# An antibody Fv against ribosomal protein eL22

The starting design is an antibody Fv that sits across a helix and several neighbouring loops of the large ribosomal subunit protein eL22 from Schizosaccharomyces pombe. All structures and binding outcomes here are computer predictions, not measurements.

Target: MVKKNTKVSNKYIIDATAAVNDKIFDVAAFEKYLIDRIKVDGKTGNLGSSVVVSREGSSKIAVIAHIDFSGRYLKYLTKKFLKKHSLRDWLRVVSTKKGVYELRYYNVVVGNDEEEQ

Starting design: VH: EVQLVQSGAEVKKPGASVKVSCKASGYTFRNYIIHWVRQAPGQGLEWIGYIRPKLGSTTYRRKFQGRVTMTADTSTSTVYMELSSLRSEDTAVYYCAREELRPRRPNYIDYWGQGTLVTVSS VL: DVQVTQSPSSLSASVGDRVTITCRSSQSIKDSNGYTTLSWYLHKPGKAPQLLIYEASKRASGVPDRFSGSGSGTDFTLTISSLQPEDFATYYCQQDYLGTATFGQGTKVEIK

Co-folded model of the target and the binder:
């Protein structure tokens, strides 16, 4: 036998650094949203120790799942949060590597001088 | 014209709480965050935190976490800062100040309230 | 936490002098958009603080051109090229990297 350490990495990172830097993204509100909205056994408010949501520094959220938990589900909830807070026009959720998602501005540069005045 | 009008001076005893208001007018309230900054006698400016009125969310300096609460009432365009468990070293002039949220642009505080003196004395 | 430290804590100067105040951050404060998140304020007793410089080097509207800011990374300078009577005040640098602001301890500029 070769018994591999088969623990699947269940750590996910949402990196909101750019939006936090611009003060348009509320990391605390997002953390609370995830705690309130993540379903475990089909129910919200049922995280227990199965899913841990925490801040990582001042601009990132870590989600550590000890149960089956998809990155797609996290991405979906993140997009819903952005839409709820009128940020979806500016930000998209991009997978930068396995288990890591970044809130990134759209490629269309908002460089209109009218916005600076 | 832009105005940030703060509530009047307060005298408090140690252990009490104080709630300072900052009423905004002359601009689109939800497009700005409101900072709170204080200056104790003979001391420099000390940042306390800010509130995003649109979201009702806050960011506090660690030193004040647990003692400060900021709230906003969008119907009156007013922000409040409450500081609890007051001590003599909390004696200071408290300022509210606004900063426009402009994604991908540099931002800065562009207007300050007149200040509110809070005196904590036994 | 990013800390900013000013130098000197105070100075005495005469009208017409060139005054230089430095501000050092504990780490780089260049943000993800390429802006340096450093501002300078003038503060007189009984008055609200007044913005002088933002983005390290840009003068705010109405600020005389004798005020200039420079620097990048961790080292920043406010310069008053020819001190005027109204410039005797306390000056503060302020950073707001990643949305948490801190002020330097202040530099008091006193008449000699």
């Amino acid at each position: 036998m070769v018994k591999k350490n088969t623990k699947v990495s269940n750590k996910y990172i949402i990196d909101a650094t750019a939006a936090v830097n611009d003060k348009i993204f509320d990391v605390a509100a997002f953390e609370k949203y995830l705690i309130d909205r993540i379903k475990v056994d089909g129910k919200t408010g049922n995280l227990g120790s199965s899913v841990v949501v925490s801040r990582e520094g001042s601009s990132k959220i870590a989600v550590i799942a000890h149960i089956d938990f998809s990155g797609r589900y996290l991405k979906y909830l993140t997009k819903k949060f952005l839409k709820k807070h009128s940020l979806r026009d500016w930000l998209r959720v991009v997978s930068t590597k396995k288990g890591v998602y970044e809130l990134r501005y759209y490629n269309v540069v908002v460089g209109n001088d009218e916005e600076e005045q | 014209e832009v105005q940030l009008v703060q509530s009047g001076a307060e005298v408090k005893k140690p252990g009490a709480s104080v709630k300072v208001s900052c009423k905004a007018s002359g601009y689109t309230f939800r497009n700005y965050i409101i900072h709170w900054v204080r200056q104790a006698p003979g001391q420099g400016l000390e940042w306390i935190g800010y509130i995003r009125p649109k979201l009702g969310s806050t960011t506090y300096r660690r030193k004040f976490q647990g003692r400060v609460t900021m709230t906003a009432d969008t119907s009156t365009s007013t922000v409040y800062m409450e500081l609890s468990s007051l001590r003599s070293e909390d004696t200071a002039v408290y300022y509210c100040a606004r900063e426009e949220l402009r994604p991908r642009r540099p931002n800065y505080i562009d207007y300050w309230g007149q200040g509110t003196l809070v005196t904590v004395s036994s | 936490d990013v800390q900013v430290t000013q130098s000197p804590s105070s100075l005495s100067a005469s009208v017409g002098d060139r005054v230089t105040i430095t501000c050092r951050s504990s780490q780089s404060i260049k943000d993800s958009n390429g802006y340096t998140t450093l501002s300078w304020y003038l503060h007189k007793p009984g008055k609200a603080p007044q913005l002088l410089i933002y983005e390290a080097s840009k003068r705010a509207s109405g600020v005389p051109d004798r005020f200039s800011g420079s620097g990048s990374g961790t080292d920043f300078t406010l310069t008053i090229s020819s001190l005027q009577p109204e410039d005797f005040a306390t000056y503060y640098c302020q950073q707001d990297y990643l949305g948490t602001a801190t002020f330097g301890q202040g530099t008091k500029v006193e008449i000699k």

HC and LC mark the binder's heavy and light chains, and residues with neither prefix belong to the target. Numbering is sequential along each chain and follows no antibody scheme.

Target K23 lies in the middle of the site, packed against HC I33, HC Y50 and HC L101 and salt-bridged to HC E99 and LC D96. In CDR-H3, HC P103 rests on target I24, W90 and Y105, while HC R104 spans D22, Y105 and Y106. CDR-H2 reaches target D26 and H85, and the light chain meets N21 and D22. Each variant is built on the current lead, initially this design.

## CDR-H3 along target Y105 and Y106

In the HC R52->H/HC R102->N/HC R104->I/HC N107->R variant, the binder's predicted hold on the target is weaker. Two of the replaced arginines have clear roles: HC R52 pairs with target D26, and HC R104 lies along Y105 and hydrogen-bonds to the Y106 backbone. HC R102 and HC N107 make little or no contact. The variant has no reliable pose, and the loss cannot be assigned to any one replacement.

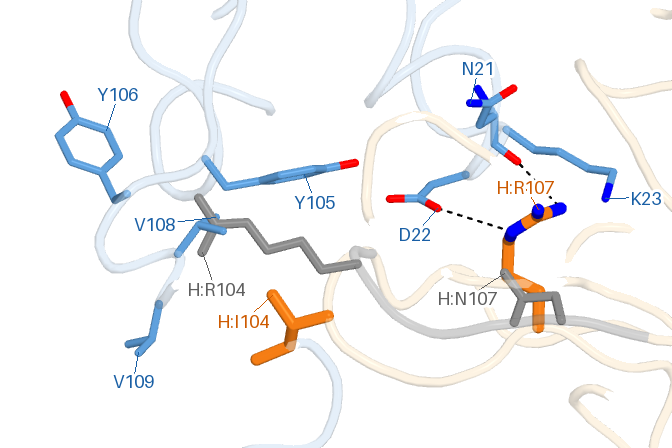
HC N107->R and HC R104->I are shown near target D22, Y105 and Y106, with old side chains gray, new ones orange and target residues blue. Each close-up shows one of several predicted models, with close polar atoms joined by dashes; the discussion ignores those that don't recur across predictions.

With HC R104->I alone, computed affinity appears far lower than that of the current lead. The arginine bonds to target D22 through its own backbone, besides engaging Y105 and Y106. Isoleucine's placement is uncertain, but a short, branched side chain without hydrogen-bond donors probably cannot cover that span. The contacts do not explain why the preceding variant, which includes this replacement, suffers less.

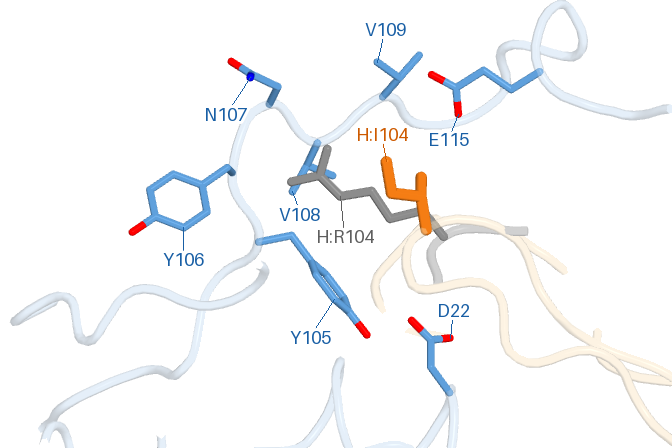
HC R104->I is shown with target D22, Y105, Y106 and N107.

## The loops surrounding target N21 to I24

When it comes to HC I33->L/HC S57->T/LC N33->S/LC Y97->G, modelled binding gets worse. In the lead, HC I33 touches target K23, HC S57 touches D26, LC N33 hydrogen-bonds to D22, and LC Y97 grazes N21. Serine may fall short of D22, and glycine removes an entire ring, but with four changes and no dependable structure these remain guesses.

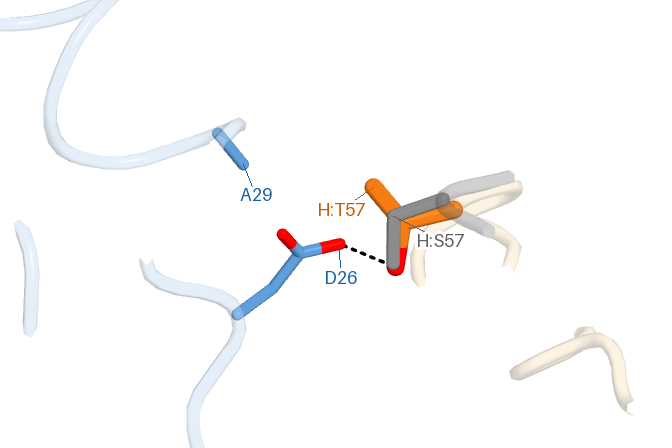
HC S57->T is shown beside target D26 and A29.

Binding by the HC R52->L/HC L55->K/LC S32->H/LC L98->Y variant is predicted to trail that of the lead. Leucine cannot reproduce the HC R52 salt bridge to target D26, and lysine puts a charge where HC L55 leans on H85. LC L98 originally sits against N21 and bonds to it through the backbone, while LC S32 only skims A18. The new arrangement is unresolved, as is each replacement's share in the result.

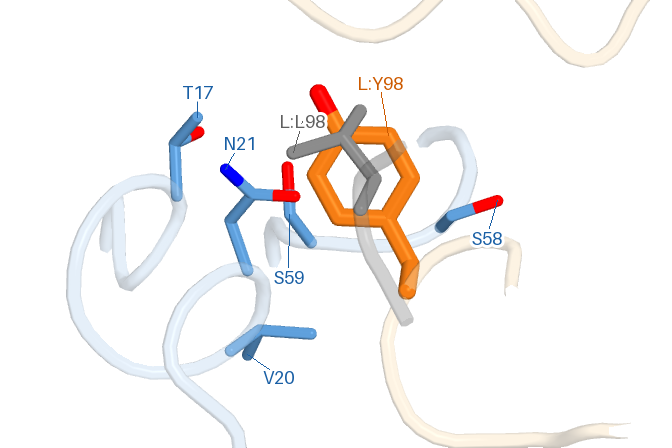
LC L98->Y is shown among target T17, V20, N21, S58 and S59.

In the LC N33->L variant, the expected grip on the target is weaker. Asparagine hydrogen-bonds to target D22, which leucine, though similar in size, cannot do. No trustworthy pose emerges, but the likely cost is trading a polar partner for a hydrocarbon next to a carboxylate.

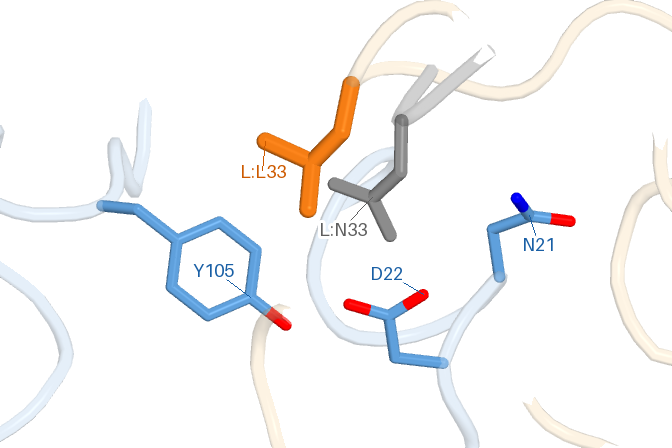
LC N33->L is shown with target N21, D22 and Y105.

For HC I33->L/HC L101->I/HC P103->G/LC D96->Q, predicted affinity comes out far lower than the lead's. Three of the original residues surround target K23, and glutamine removes one of the two charges paired with it. Glycine also takes away the proline ring that rests on I24, W90 and Y105, and may loosen CDR-H3. Any of these could matter, and the complex is too uncertain to separate them.

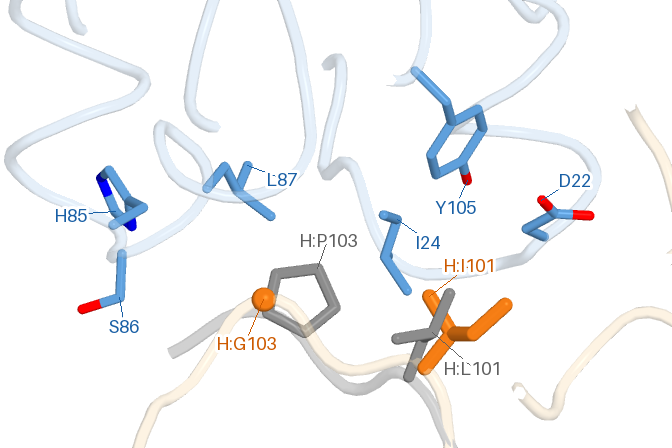
HC P103->G and HC L101->I are shown near target D22, I24, L87 and Y105, with the old binder laid onto the new pose.

## CDR-H2 beside target D26

With HC S57->E, computed binding gets worse. The serine sits against target D26, so glutamate would bring both extra length and a like charge to that spot. Either could be unwelcome, though the new side chain cannot be placed with confidence.

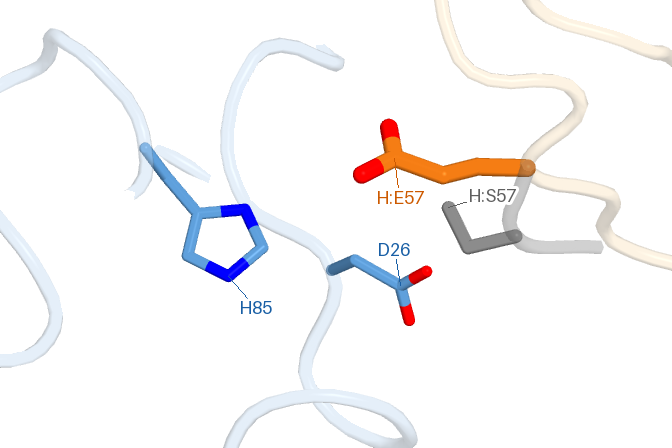
HC S57->E is shown with target D26 and H85.

Binding by the HC S57->K variant also trails the lead in the prediction, again without a settled pose. If charge were the whole story, lysine ought to suit target D26. Since both charges do worse than serine, the simpler inference is that a long, charged side chain fits poorly here. The starting design remains the lead.

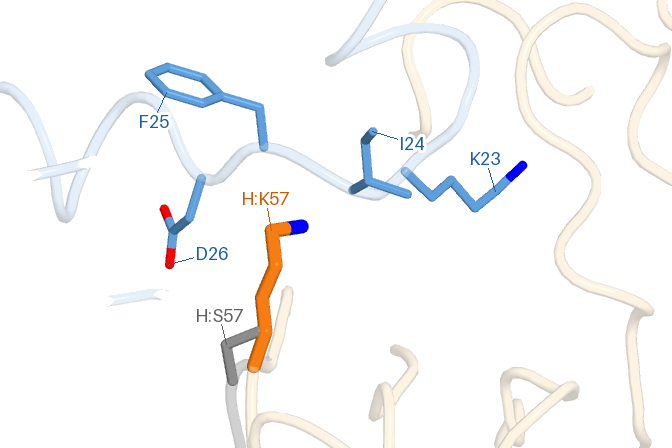
HC S57->K is shown near target K23, I24, F25 and D26, with the old binder superposed on the new pose.

## The light chain opposite target N21 and K23

In the LC T37->Y variant, the binder's predicted hold is stronger. Threonine makes no consistent contact, whereas tyrosine is long enough to lay its ring against target N21. Elsewhere, LC Y97 closes on N21, LC L98 reaches S58, and HC L55 meets I24. LC D31 gives up its hydrogen bond and packing with N21, but also leaves the like charge of D22. Both the added packing and the relieved repulsion plausibly help, and this variant becomes the lead.

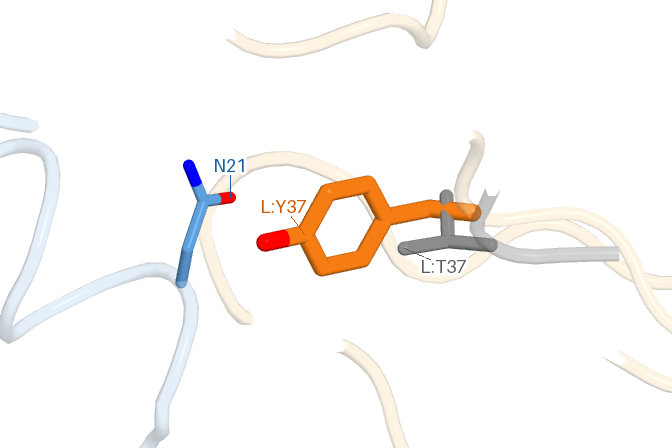
LC T37->Y is shown next to target N21.

The LC D96->Y variant's modelled affinity appears far lower than that of the new lead. Aspartate both touches target K23 and forms a salt bridge with it. Tyrosine has no well-defined placement, but it removes that charge and probably crowds the space around the lysine. This agrees with the large loss in the earlier combination containing LC D96->Q.

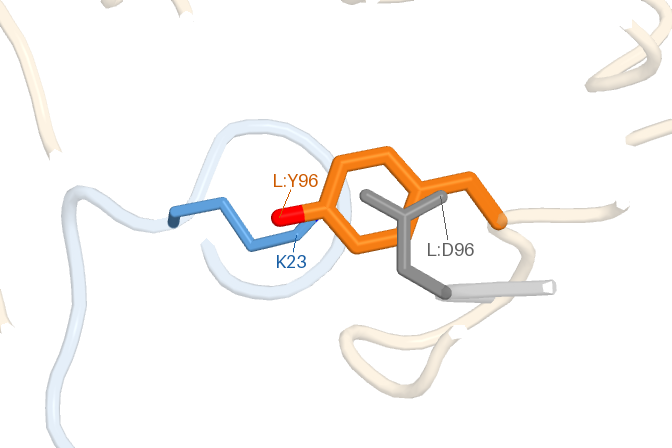
LC D96->Y is shown next to target K23.

## CDR-H3 beside target D22

As for HC R102->Y, predicted binding gets slightly worse. Arginine only brushes target D22, and tyrosine does no more than brush D22 and E116. HC R104 gains a hydrogen bond to the target N107 backbone, a salt bridge with E114 and packing against E116, while HC S57 loses its packing on D26. These changes do not readily explain the decline, and they show that extra contacts need not mean a better design.

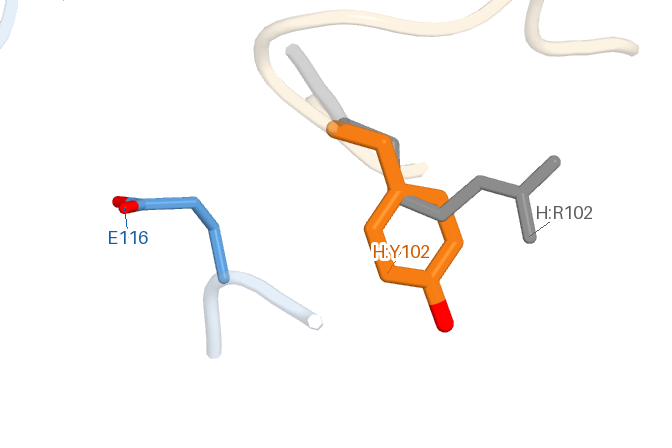
HC R102->Y is shown with target E116.

Binding by the HC N107->H variant is computed to surpass that of the lead. The asparagine has no stable contact in this background, but histidine lies against target D22 and hydrogen-bonds to it. The imidazole seems to supply both the reach and the donor that this carboxylate can use. The replacement is carried forward with LC T37->Y.

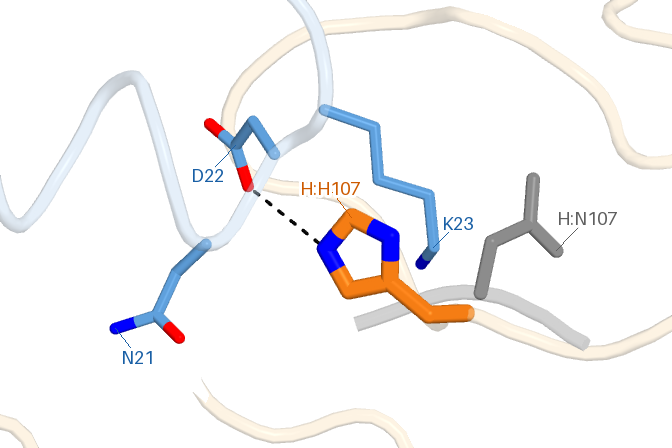
HC N107->H is shown with target N21, D22 and K23.

## CDR-H2 and its neighbours

In the HC S57->T variant, the expected hold on the target is essentially unchanged. Serine by now only grazes target D26, and threonine does the same, consistent with a position that tolerates small, neutral residues. HC T28, HC R30 and HC N31 pick up polar contacts with target E114 or E116, and HC L101 slips off K23, with no net benefit. The lead stays as it is.

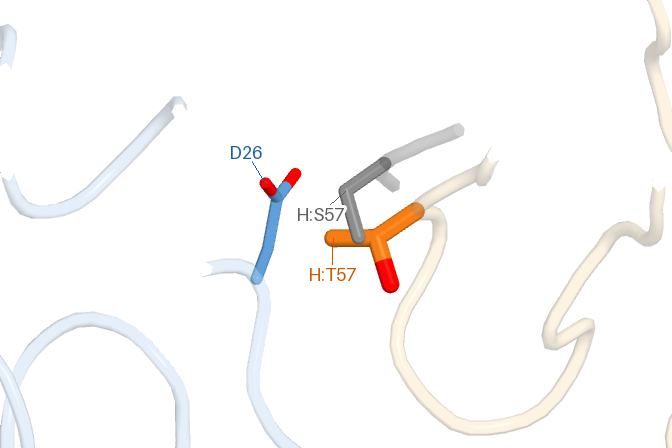
HC S57->T is shown beside target D26.

For HC R52->F/HC S57->T/HC L101->F/LC T100->I, predicted affinity seems slightly higher than the lead's. HC R52, which in the lead hydrogen-bonds to the target K23 backbone, gives way to a phenylalanine against I24, and HC T57 now bonds to that backbone instead. HC F101 covers D22, I24 and W90, where leucine covers K23 and I24. Neither residue at LC position 100 makes a lasting contact.

Nearby, HC L55 gains target W90 as HC P103 loses it, LC L98 leaves S58, and LC D96 keeps its salt bridge to K23 but not its packing. The two rings may suit the hydrophobic patch at I24 and W90, although no replacement can be credited individually. All four pass into the lead.

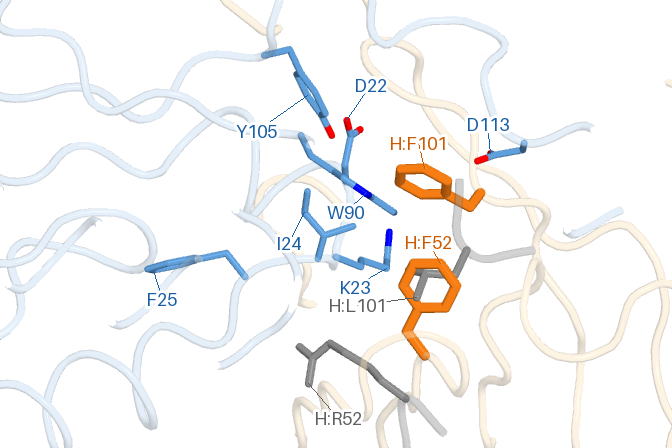
HC L101->F and HC R52->F are shown among target D22, K23, I24, W90 and Y105.

Modelled binding by the HC K54->Y variant resembles that of the lead. Lysine lies on target W90 and pairs with D113, while tyrosine keeps only the W90 contact. HC R104 gains packing and a backbone hydrogen bond at target G111, and LC L98 reaches S59. Either these offset the lost salt bridge or it contributes little. The lead keeps its lysine.

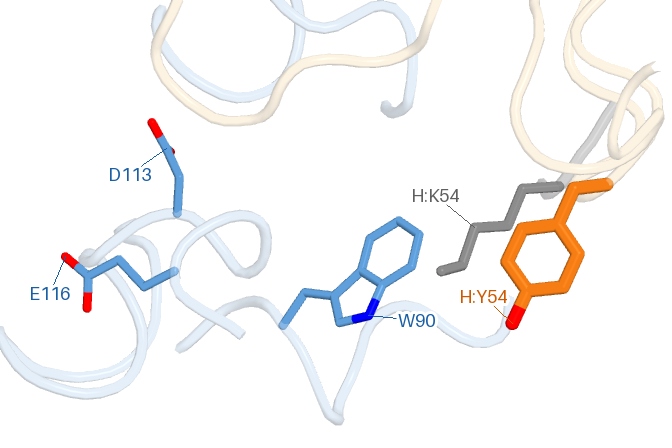
HC K54->Y is shown with target W90, D113 and E116.

## The interface as a whole

The best design of the series carries HC R52->F/HC S57->T/HC L101->F/HC N107->H/LC T37->Y/LC T100->I. It is predicted to bind far better than the start, with moderate confidence in the modelled interface.

Final design: VH: EVQLVQSGAEVKKPGASVKVSCKASGYTFRNYIIHWVRQAPGQGLEWIGYIFPKLGTTTYRRKFQGRVTMTADTSTSTVYMELSSLRSEDTAVYYCAREEFRPRRPHYIDYWGQGTLVTVSS VL: DVQVTQSPSSLSASVGDRVTITCRSSQSIKDSNGYTYLSWYLHKPGKAPQLLIYEASKRASGVPDRFSGSGSGTDFTLTISSLQPEDFATYYCQQDYLGIATFGQGTKVEIK

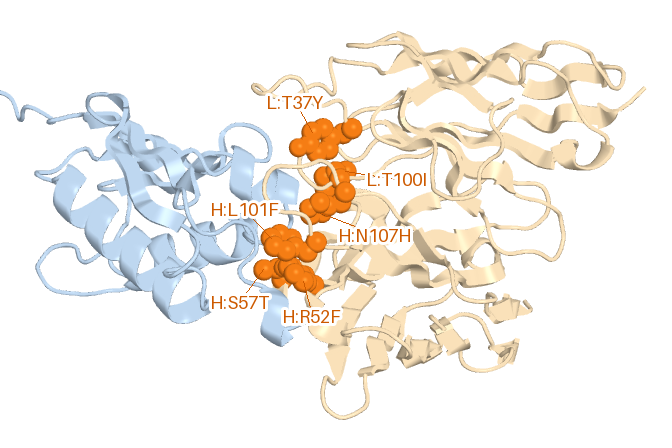
The whole final complex is shown with the target pale blue, the binder pale orange and side chains that differ from the start as orange spheres.

The predictions favor a binder that encloses target K23, with acids at HC E99 and LC D96 for its charge and HC I33 and HC Y50 packed alongside. They also favor a long hydrogen-bond donor, HC R104, running along target Y105 and Y106. The clearest single gains come from rings that reach the polar residues preceding K23: LC Y37 at target N21 and HC H107 at D22. Target I24 and W90 appear to suit hydrophobic cover from HC F52, HC L55 and HC F101, though the phenylalanines are supported only by a slight gain in a combined variant. HC position 57 is best kept to serine or threonine.

The replacements most disfavored on their own are isoleucine for HC R104 and tyrosine for LC D96. The predictions also argue against long, charged residues at HC position 57, and against leucine for LC N33 while that asparagine bonds to target D22. New contacts with target E114 and E116 come with no predicted improvement, so the stretch from N21 to I24 looks the better place to build the interface.